# Mutating a minibinder against an Acinetobacter SseB domain protein

The target is an SseB protein N-terminal domain-containing protein from Acinetobacter.

Target sequence: MSNLQQLFVQTQENYELIPDFIDQLLASEIYCLATQDKDKNVEFRILETPEGDQAIPFFIELETIQNDIGVDVEYIALNTRQFFEMTKGATLVLNPTSALSKEFQPEEIKAILEIDQIDSNNLSI

Starting binder sequence: MRLSRRELWELIREYFREYTFVLEGKEVERVVEDGEEFLRVTVILRHGEKIERRTLDLRERVRV

Backbone model:
């Protein structure tokens, strides 16, 4: 279990850890069911309900994809901050097949990126 | 209306509480419908005292 995954689980026992988890998540690589062509276009697979609601899944550990989806499935690793910016406006779901999962709503992603921008605008010192 | 940094973190914590789920069961099956093959994931999710069964189909790629 990765340090990021351990921190995710720990947020359920201590909500004060949520900012630390979000900051580490933004700095981390995550895995998506996706392909990138030579022109840098990325195509993500989606999860869809019978009602047509859609979410883009992403995973903290590659092993989860291999165990739950398949060993031959196409994936990419990319930075979470970049992933959030590429998928603005969509619903995202972290670890949808694992014991602990989280849906990230579009408004939530916007708030996360806004805080990240505020923090980057506060230069050193 | 713009939120302060503190208000943004309060919002993020609320979403974290409302949209984090404990998975109590799952079933993954390969399905063929209308000539298309995909994975169907059925999950039993717990949030507090509520239990929800959700069916999720892993579809073809969507460009972003």
């Amino acid at each position: 279990m990765s340090n990021l995954q351990q921190l995710f689980v720990q947020t359920q026992e201590n909500y004060e850890l949520i900012p630390d988890f979000i900051d580490q998540l933004l700095a981390s690589e995550i895995y998506c069911l996706a392909t990138q062509d030579k022109d840098k276009n990325v195509e993500f697979r989606i999860l869809e309900t019978p009602e047509g609601d859609q979410a883009i899944p992403f995973f903290i550990e590659l092993e989860t994809i291999q165990n739950d989806i398949g060993v031959d499935v196409e994936y990419i690793a990319l930075n979470t901050r970049q992933f959030f910016e590429m998928t603005k406006g969509a619903t995202l779901v972290l670890n949808p097949t694992s014991a602990l999962s989280k849906e990230f709503q579009p408004e939530e992603i916007k708030a996360i990126l806004e805080i990240d921008q505020i923090d980057s605008n506060n230069l050193s010192i | 209306m713009r939120l302060s940094r503190r208000e943004l973190w309060e919002l993020i914590r609320e979403y974290f509480r409302e949209y984090t789920f404990v998975l109590e069961g799952k079933e993954v099956e390969r399905v063929v419908e209308d000539g298309e093959e995909f994975l169907r994931v059925t999950v039993i999710l717990r949030h507090g005292e509520k239990i929800e069964r959700r069916t999720l189909d892993l579809r073809e790629r969507v460009r972003v």

All structures and outcomes here are computed predictions, and none has been confirmed by experiment.

Round 1. Arg17→Glu, in the binder's helix, leaves predicted affinity about where it is in the starting design, which remains the reference. Both side chains rest against target Tyr15. Arginine and glutamate each have a hydrocarbon stem that can lie along an aromatic ring, which may be why reversing the charge matters so little.

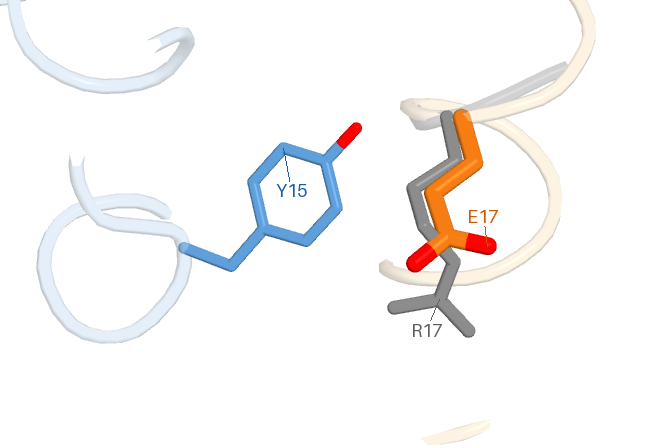
Arg17→Glu beside target Tyr15, with the old side chain in gray, the new one in orange and the target's residues in blue. In every panel, a dashed line is a polar contact in that particular model; the text follows the consensus of the predictions, so the two can differ.

Round 2. Arg5→Lys, near the start of the helix, ranks about level with the reference and is not kept. Lysine preserves the salt bridge to target Asp119 and also leans on target Ile118. Either positive side chain seems to suit this acidic partner.

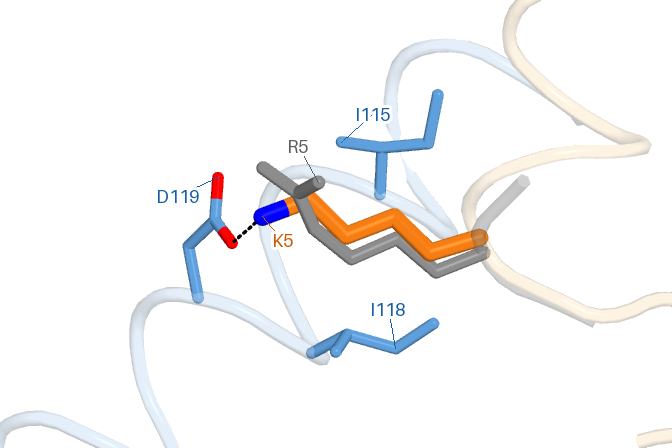
Arg5→Lys with target Ile115, Ile118 and Asp119.

Round 3. With Trp9→Leu, one helical turn further along, predicted affinity holds steady and the reference stays. Tryptophan covers a nonpolar patch of target Pro19, Ile22 and Ile115. Leucine no longer reaches Ile22 but keeps the others, so a medium-sized hydrophobic side chain appears sufficient.

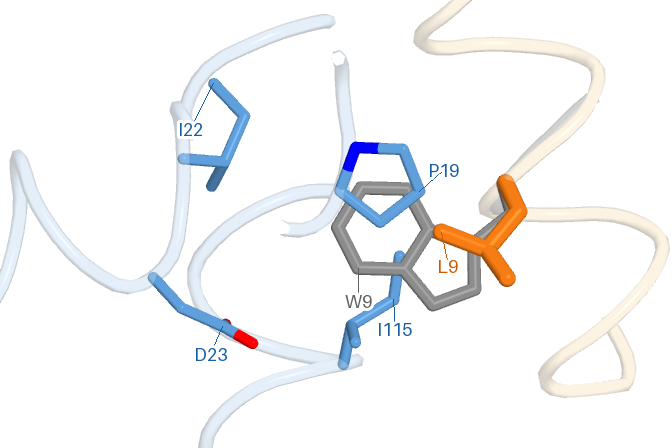
Trp9→Leu with target Pro19, Ile22, Asp23 and Ile115.

Round 4. Val64→Leu, at the end of the binder's C-terminal tail, comes out even in the prediction and is set aside. Leucine retains valine's contacts with target Phe44 and Thr87 and adds target Ile56, while binder Arg61 settles against target Arg45. The extra contacts bring no evident benefit, perhaps because a chain end is too mobile to exploit them.

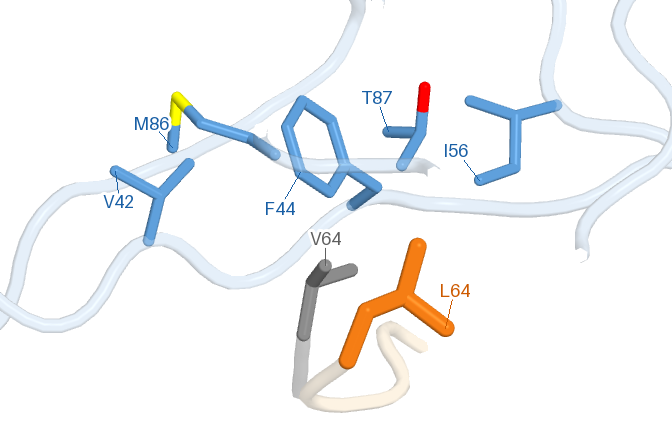
Val64→Leu with target Phe44, Ile56 and Thr87 among its neighbors.

Round 5. Arg63→Ile, also in the tail, is predicted to have little effect on binding, so the reference is unchanged. Arginine lies against target Glu43, whereas the shorter, uncharged isoleucine finds no lasting partner. The original contact appears dispensable.

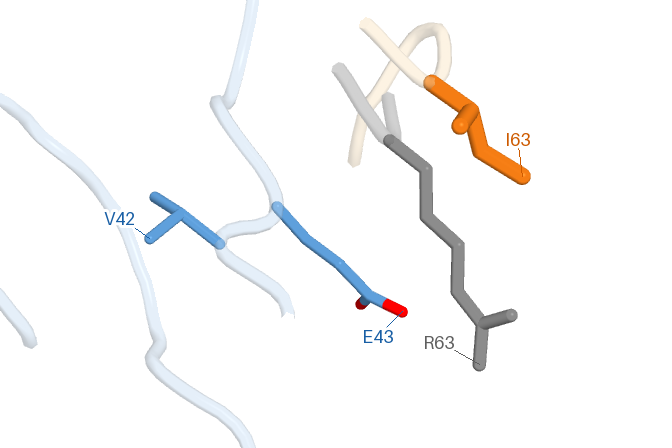
Arg63→Ile near target Val42 and Glu43.

Round 6. Predicted affinity falls sharply with Phe16→Leu + Leu23→Val, and the pair is dropped. In the reference, Phe16 projects from the helix into a largely hydrophobic pocket of target Phe8, Thr11, Ile18, Phe21 and Lys102. Leu23, in the binder's first strand, lies along target Thr97, Ser98 and Ala99, with a backbone hydrogen bond to Ala99. The mutant cannot be placed reliably on the target, so there are no new contacts to read. Both side chains shrink, and either change could be responsible.

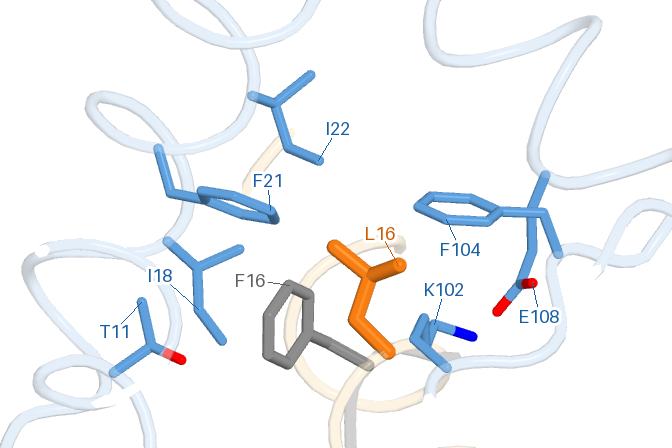
Phe16→Leu with target Thr11, Ile18, Phe21, Ile22 and Lys102 among the surrounding residues.

Round 7. Phe16→Tyr + Phe21→Leu ranks worse than the reference and is not carried forward. Tyrosine keeps the pocket contacts and adds a hydrogen bond to target Thr11. In the first strand, binder Leu21 preserves the backbone hydrogen bond to target Ser101 but loses the phenyl ring's packing against target Glu103. That loss is a plausible cause, although burying the tyrosine hydroxyl could also carry a cost.

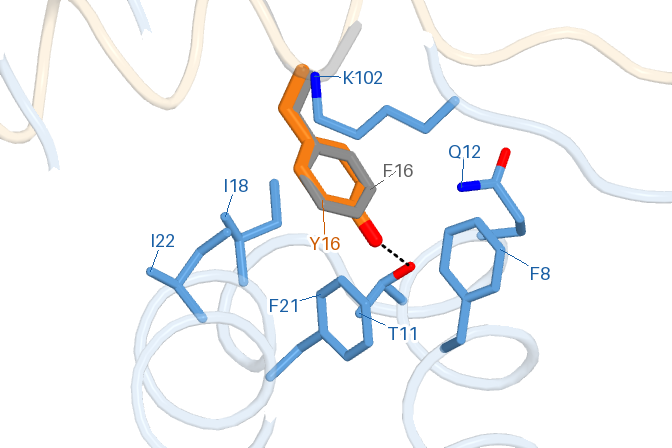
Phe16→Tyr with target Phe8, Thr11, Ile18, Phe21 and Lys102 among its neighbors.

Round 8. Asp57→Ser + Glu60→Asp, in the third strand and the tail beyond it, makes no clear difference to predicted affinity and is left behind. Binder residue 57 bonds to target Glu48 through the backbone, which serine does as readily as aspartate. Residue 60 only grazes the target near Arg45 in either form. With neither side chain much engaged, a neutral result is reasonable.

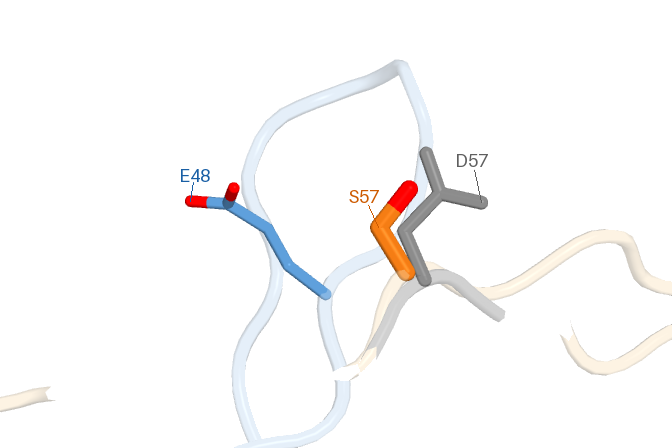
Asp57→Ser beside target Glu48.

Round 9. Phe21→Val is predicted to impair binding, and the reference stands. Valine keeps the backbone bond to target Ser101 and now packs against that residue, but it does not reach target Glu103. Binder Leu39 also loses touch with target Ile69. Leucine gave up the same Glu103 contact in round 7, which suggests that a broad ring covering the glutamate's stem is worth more here than valine's natural liking for strands.

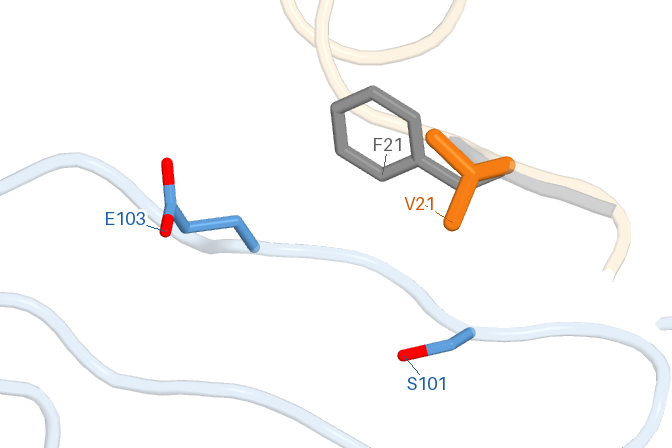
Phe21→Val with target Ser101 and Glu103.

Round 10. Phe16→Trp + Leu58→Val comes out ahead in the prediction and becomes the reference. Tryptophan keeps target Thr11, Ile18, Phe21 and Lys102, no longer packs on Phe8, and extends to target Tyr15, Ile22 and Phe104. It also hydrogen-bonds to Thr11, as an indole NH is able to do. In the third strand, Val58 holds on to target Leu33 and trades Arg45 and Leu47 for Val73, while the backbone bonds from binder residues 57 and 59 to target Glu48 and Ile46 disappear. Fuller occupation of the pocket is an appealing explanation, but the two mutations cannot be credited separately.

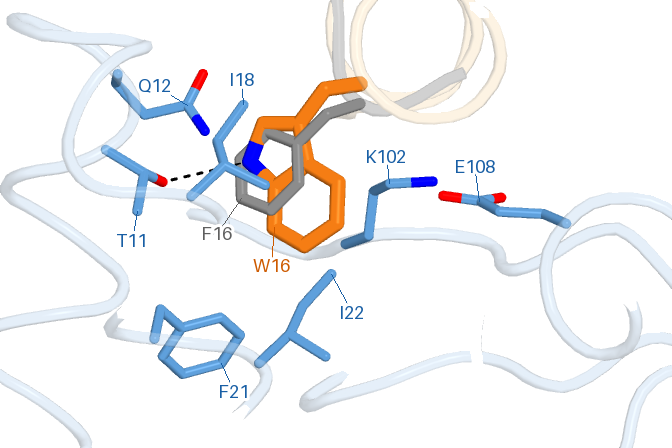
Phe16→Trp with target Thr11, Ile18, Phe21, Ile22 and Lys102 among the residues around it.

Round 11. Glu52→Asp + Arg63→Lys ranks alongside the new reference and does not replace it. In the third strand, aspartate remains close to the like charge of target Glu103, so any repulsion probably persists. Binder Arg63, which in this reference forms a salt bridge with target Asp72, gives way to a lysine with no stable partner. As in round 5, this tail position seems to contribute little.

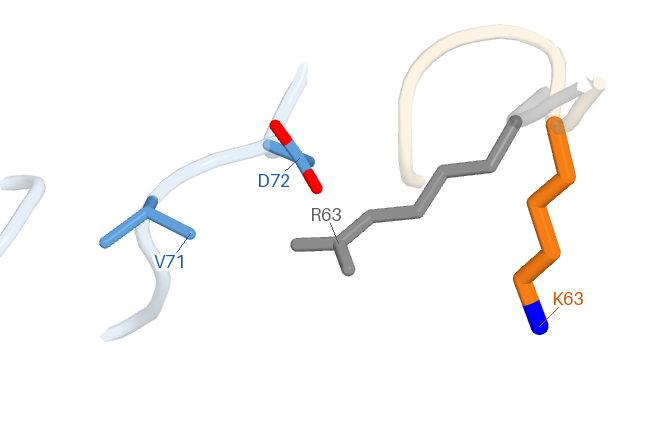
Arg63→Lys near target Val71 and Asp72.

Round 12. Leu23→Ile lowers predicted affinity steeply and is discarded. Isoleucine retains the packing on target Ser98 and Ala99 and the backbone bond to Ala99, and even adds target Ser101. Farther away, binder Trp16 loses its packing on target Thr11, and binder Arg59 its backbone bond to target Glu74. The local contacts do not explain so large a drop. One possibility is that branching next to the backbone fits poorly and shifts how the binder sits.

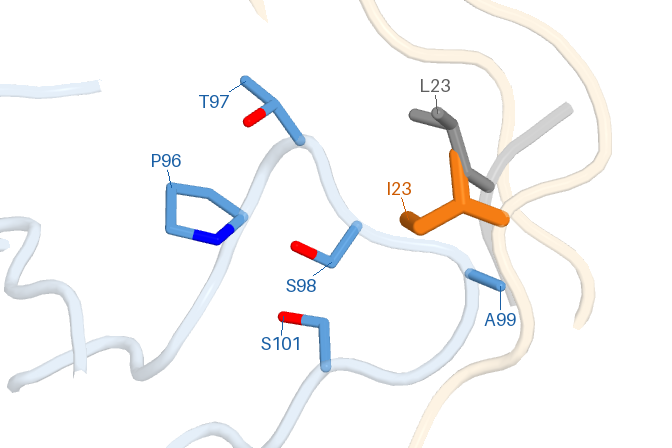
Leu23→Ile beside target Pro96, Thr97, Ser98, Ala99 and Ser101.

Round 13. Leu23→Phe + Thr55→Glu comes out far behind in the prediction, leaving the reference in place. Phenylalanine keeps leucine's contacts and adds target Thr97, and Glu55, in the third strand, keeps the backbone bond to target Glu48. Binder Trp16 again loses its packing on target Thr11, and binder Arg54 parts from target Thr49. The ring may be too bulky for this site, though bringing a new acid near Glu48 could also hurt.

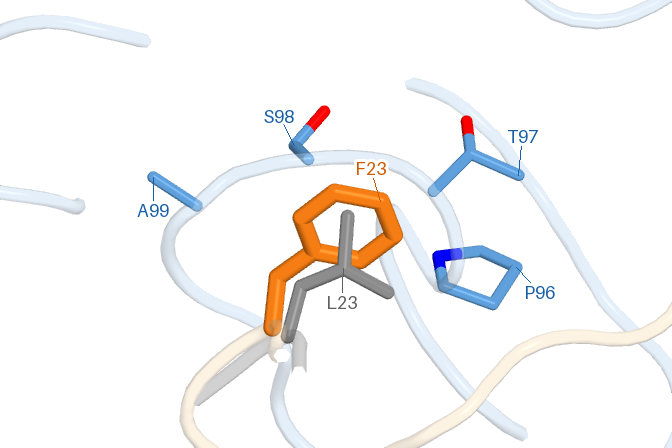
Leu23→Phe beside target Pro96, Thr97, Ser98 and Ala99.

Round 14. With Leu23→Val + Leu56→Phe, predicted affinity decreases greatly, and neither mutation is kept. Valine makes the same local contacts as leucine. In the third strand, Phe56 stays on target Leu47 and exchanges Arg45 for Thr49, while binder Trp16 once more loses its packing on target Thr11. Phe56 may share the blame, but smaller, larger and isomeric replacements for Leu23 have all appeared in much poorer designs. This suggests that leucine's particular shape helps seat the binder.

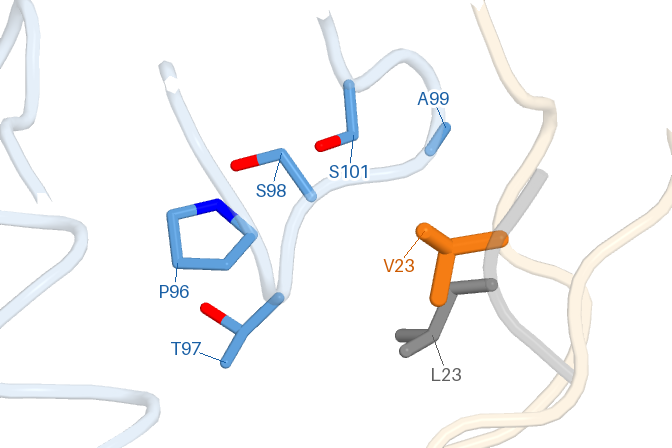
Leu23→Val beside target Pro96, Thr97, Ser98, Ala99 and Ser101.

Round 15. Arg2→Tyr, in the loop at the binder's N terminus, leaves the ranking essentially unchanged and is not adopted. The salt bridge to target Glu114 is replaced by a glancing contact. Ion pairs at the rim of an interface compete with water, which may explain why this one is expendable.

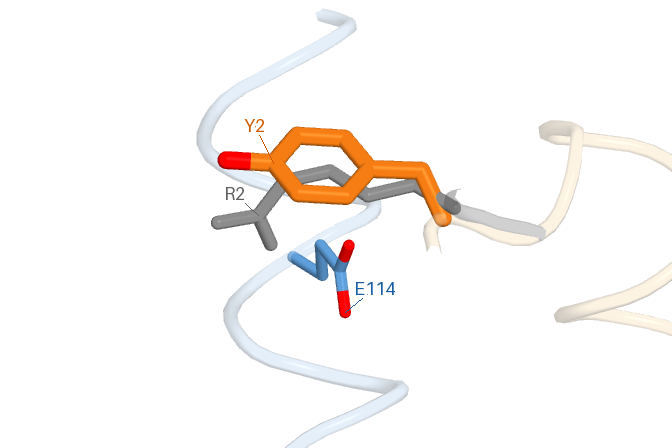
Arg2→Tyr near target Glu114.

Round 16. Predicted affinity rises with Arg54→Tyr, in the third strand, and this design becomes the reference. Arginine lies across target Leu47, Glu48 and Thr49 and forms a salt bridge with target Glu103. Tyrosine keeps that packing, extends it to target Ala55 and Val93, and hydrogen-bonds to Glu103. Nearby, binder Asp57 gains a backbone hydrogen bond to target Arg45, and binder Val58 meets target Ile69. The gain belongs to this single mutation, probably because the ring suits the nonpolar surface while the hydroxyl still gives the glutamate a partner.

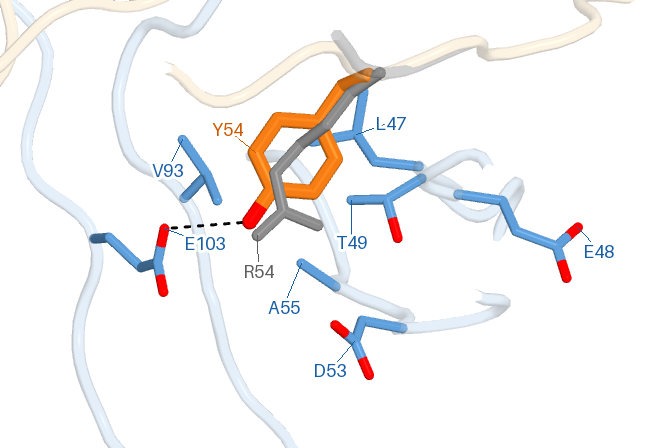
Arg54→Tyr with target Leu47, Glu48, Thr49, Ala55, Val93 and Glu103 among its neighbors.

Round 17. Arg5→Gln + Tyr15→Arg, both in the helix, yields about the same predicted affinity, so the reference holds. Glutamine turns the salt bridge with target Asp119 into a hydrogen bond and loses contact with target Ile118. Binder Tyr15 packs on target Gln105 and Glu108; arginine stays on Glu108, hydrogen-bonds to Gln105, and adds a salt bridge to target Glu107 and a backbone hydrogen bond to target Lys102. The two changes may offset each other, or both may be minor.

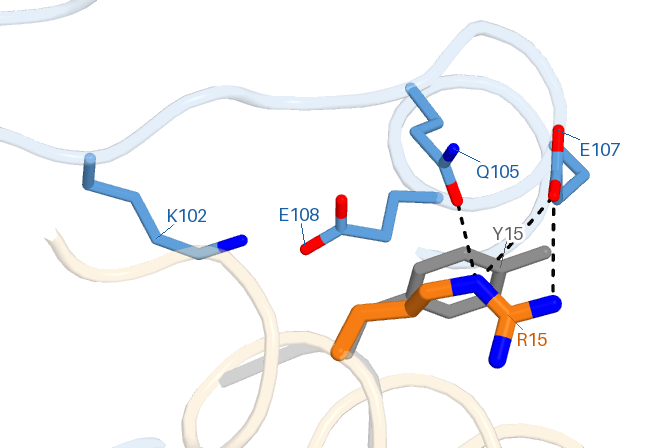
Tyr15→Arg with target Lys102, Gln105, Glu107 and Glu108.

The best design is the reference from round 16, carrying Phe16→Trp + Arg54→Tyr + Leu58→Val. It ranks far better than the starting binder, and its interface is predicted with confidence.

Final binder sequence: MRLSRRELWELIREYWREYTFVLEGKEVERVVEDGEEFLRVTVILRHGEKIERYTLDVRERVRV

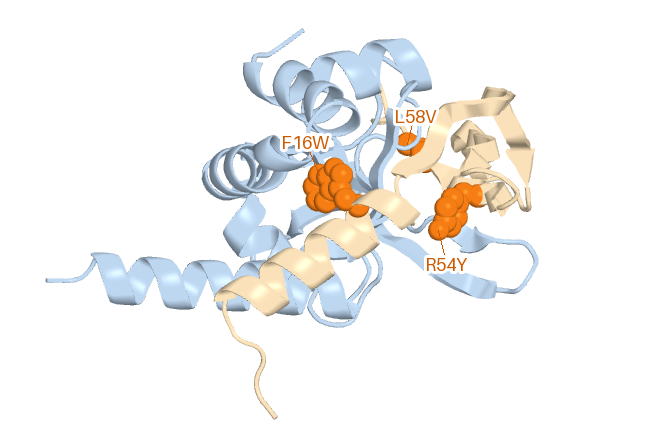
The whole final complex, with the target in pale blue, the binder in pale orange and the side chains that differ from the start as orange spheres.

For this target, the predictions favor a hydrophobic helix face combined with strands that pair with the target's backbone. On the helix, the best design fills the pocket around target Thr11, Ile18, Phe21 and Phe104 with Trp16, a choice supported only in combination with Val58. Binder Leu8, Trp9 and Ile12 cover the neighboring nonpolar surface, including target Ala111 and Ile115. Leucine also serves at position 9, while positions 8 and 12 are untested.

In the first strand, binder residues 19, 21 and 23 make backbone hydrogen bonds to target Glu103, Ser101 and Ala99, and the predictions favor phenylalanine at 21 and, strongly, leucine at 23. In the third strand they favor tyrosine at 54, packed against target Leu47, Ala55 and Val93 and hydrogen-bonded to Glu103. Beside it, binder Leu56 and Val58 supply aliphatic packing around target Leu33.

The changes to avoid, by these predictions, are replacing binder Leu23, even with its isomer, and exchanging the ring at 21 for a smaller aliphatic side chain. The substitutions tried at binder positions 2, 5, 15 and 17 and in the tail make little predicted difference, so the shape of the central side chains appears to matter more than salt bridges at the edges.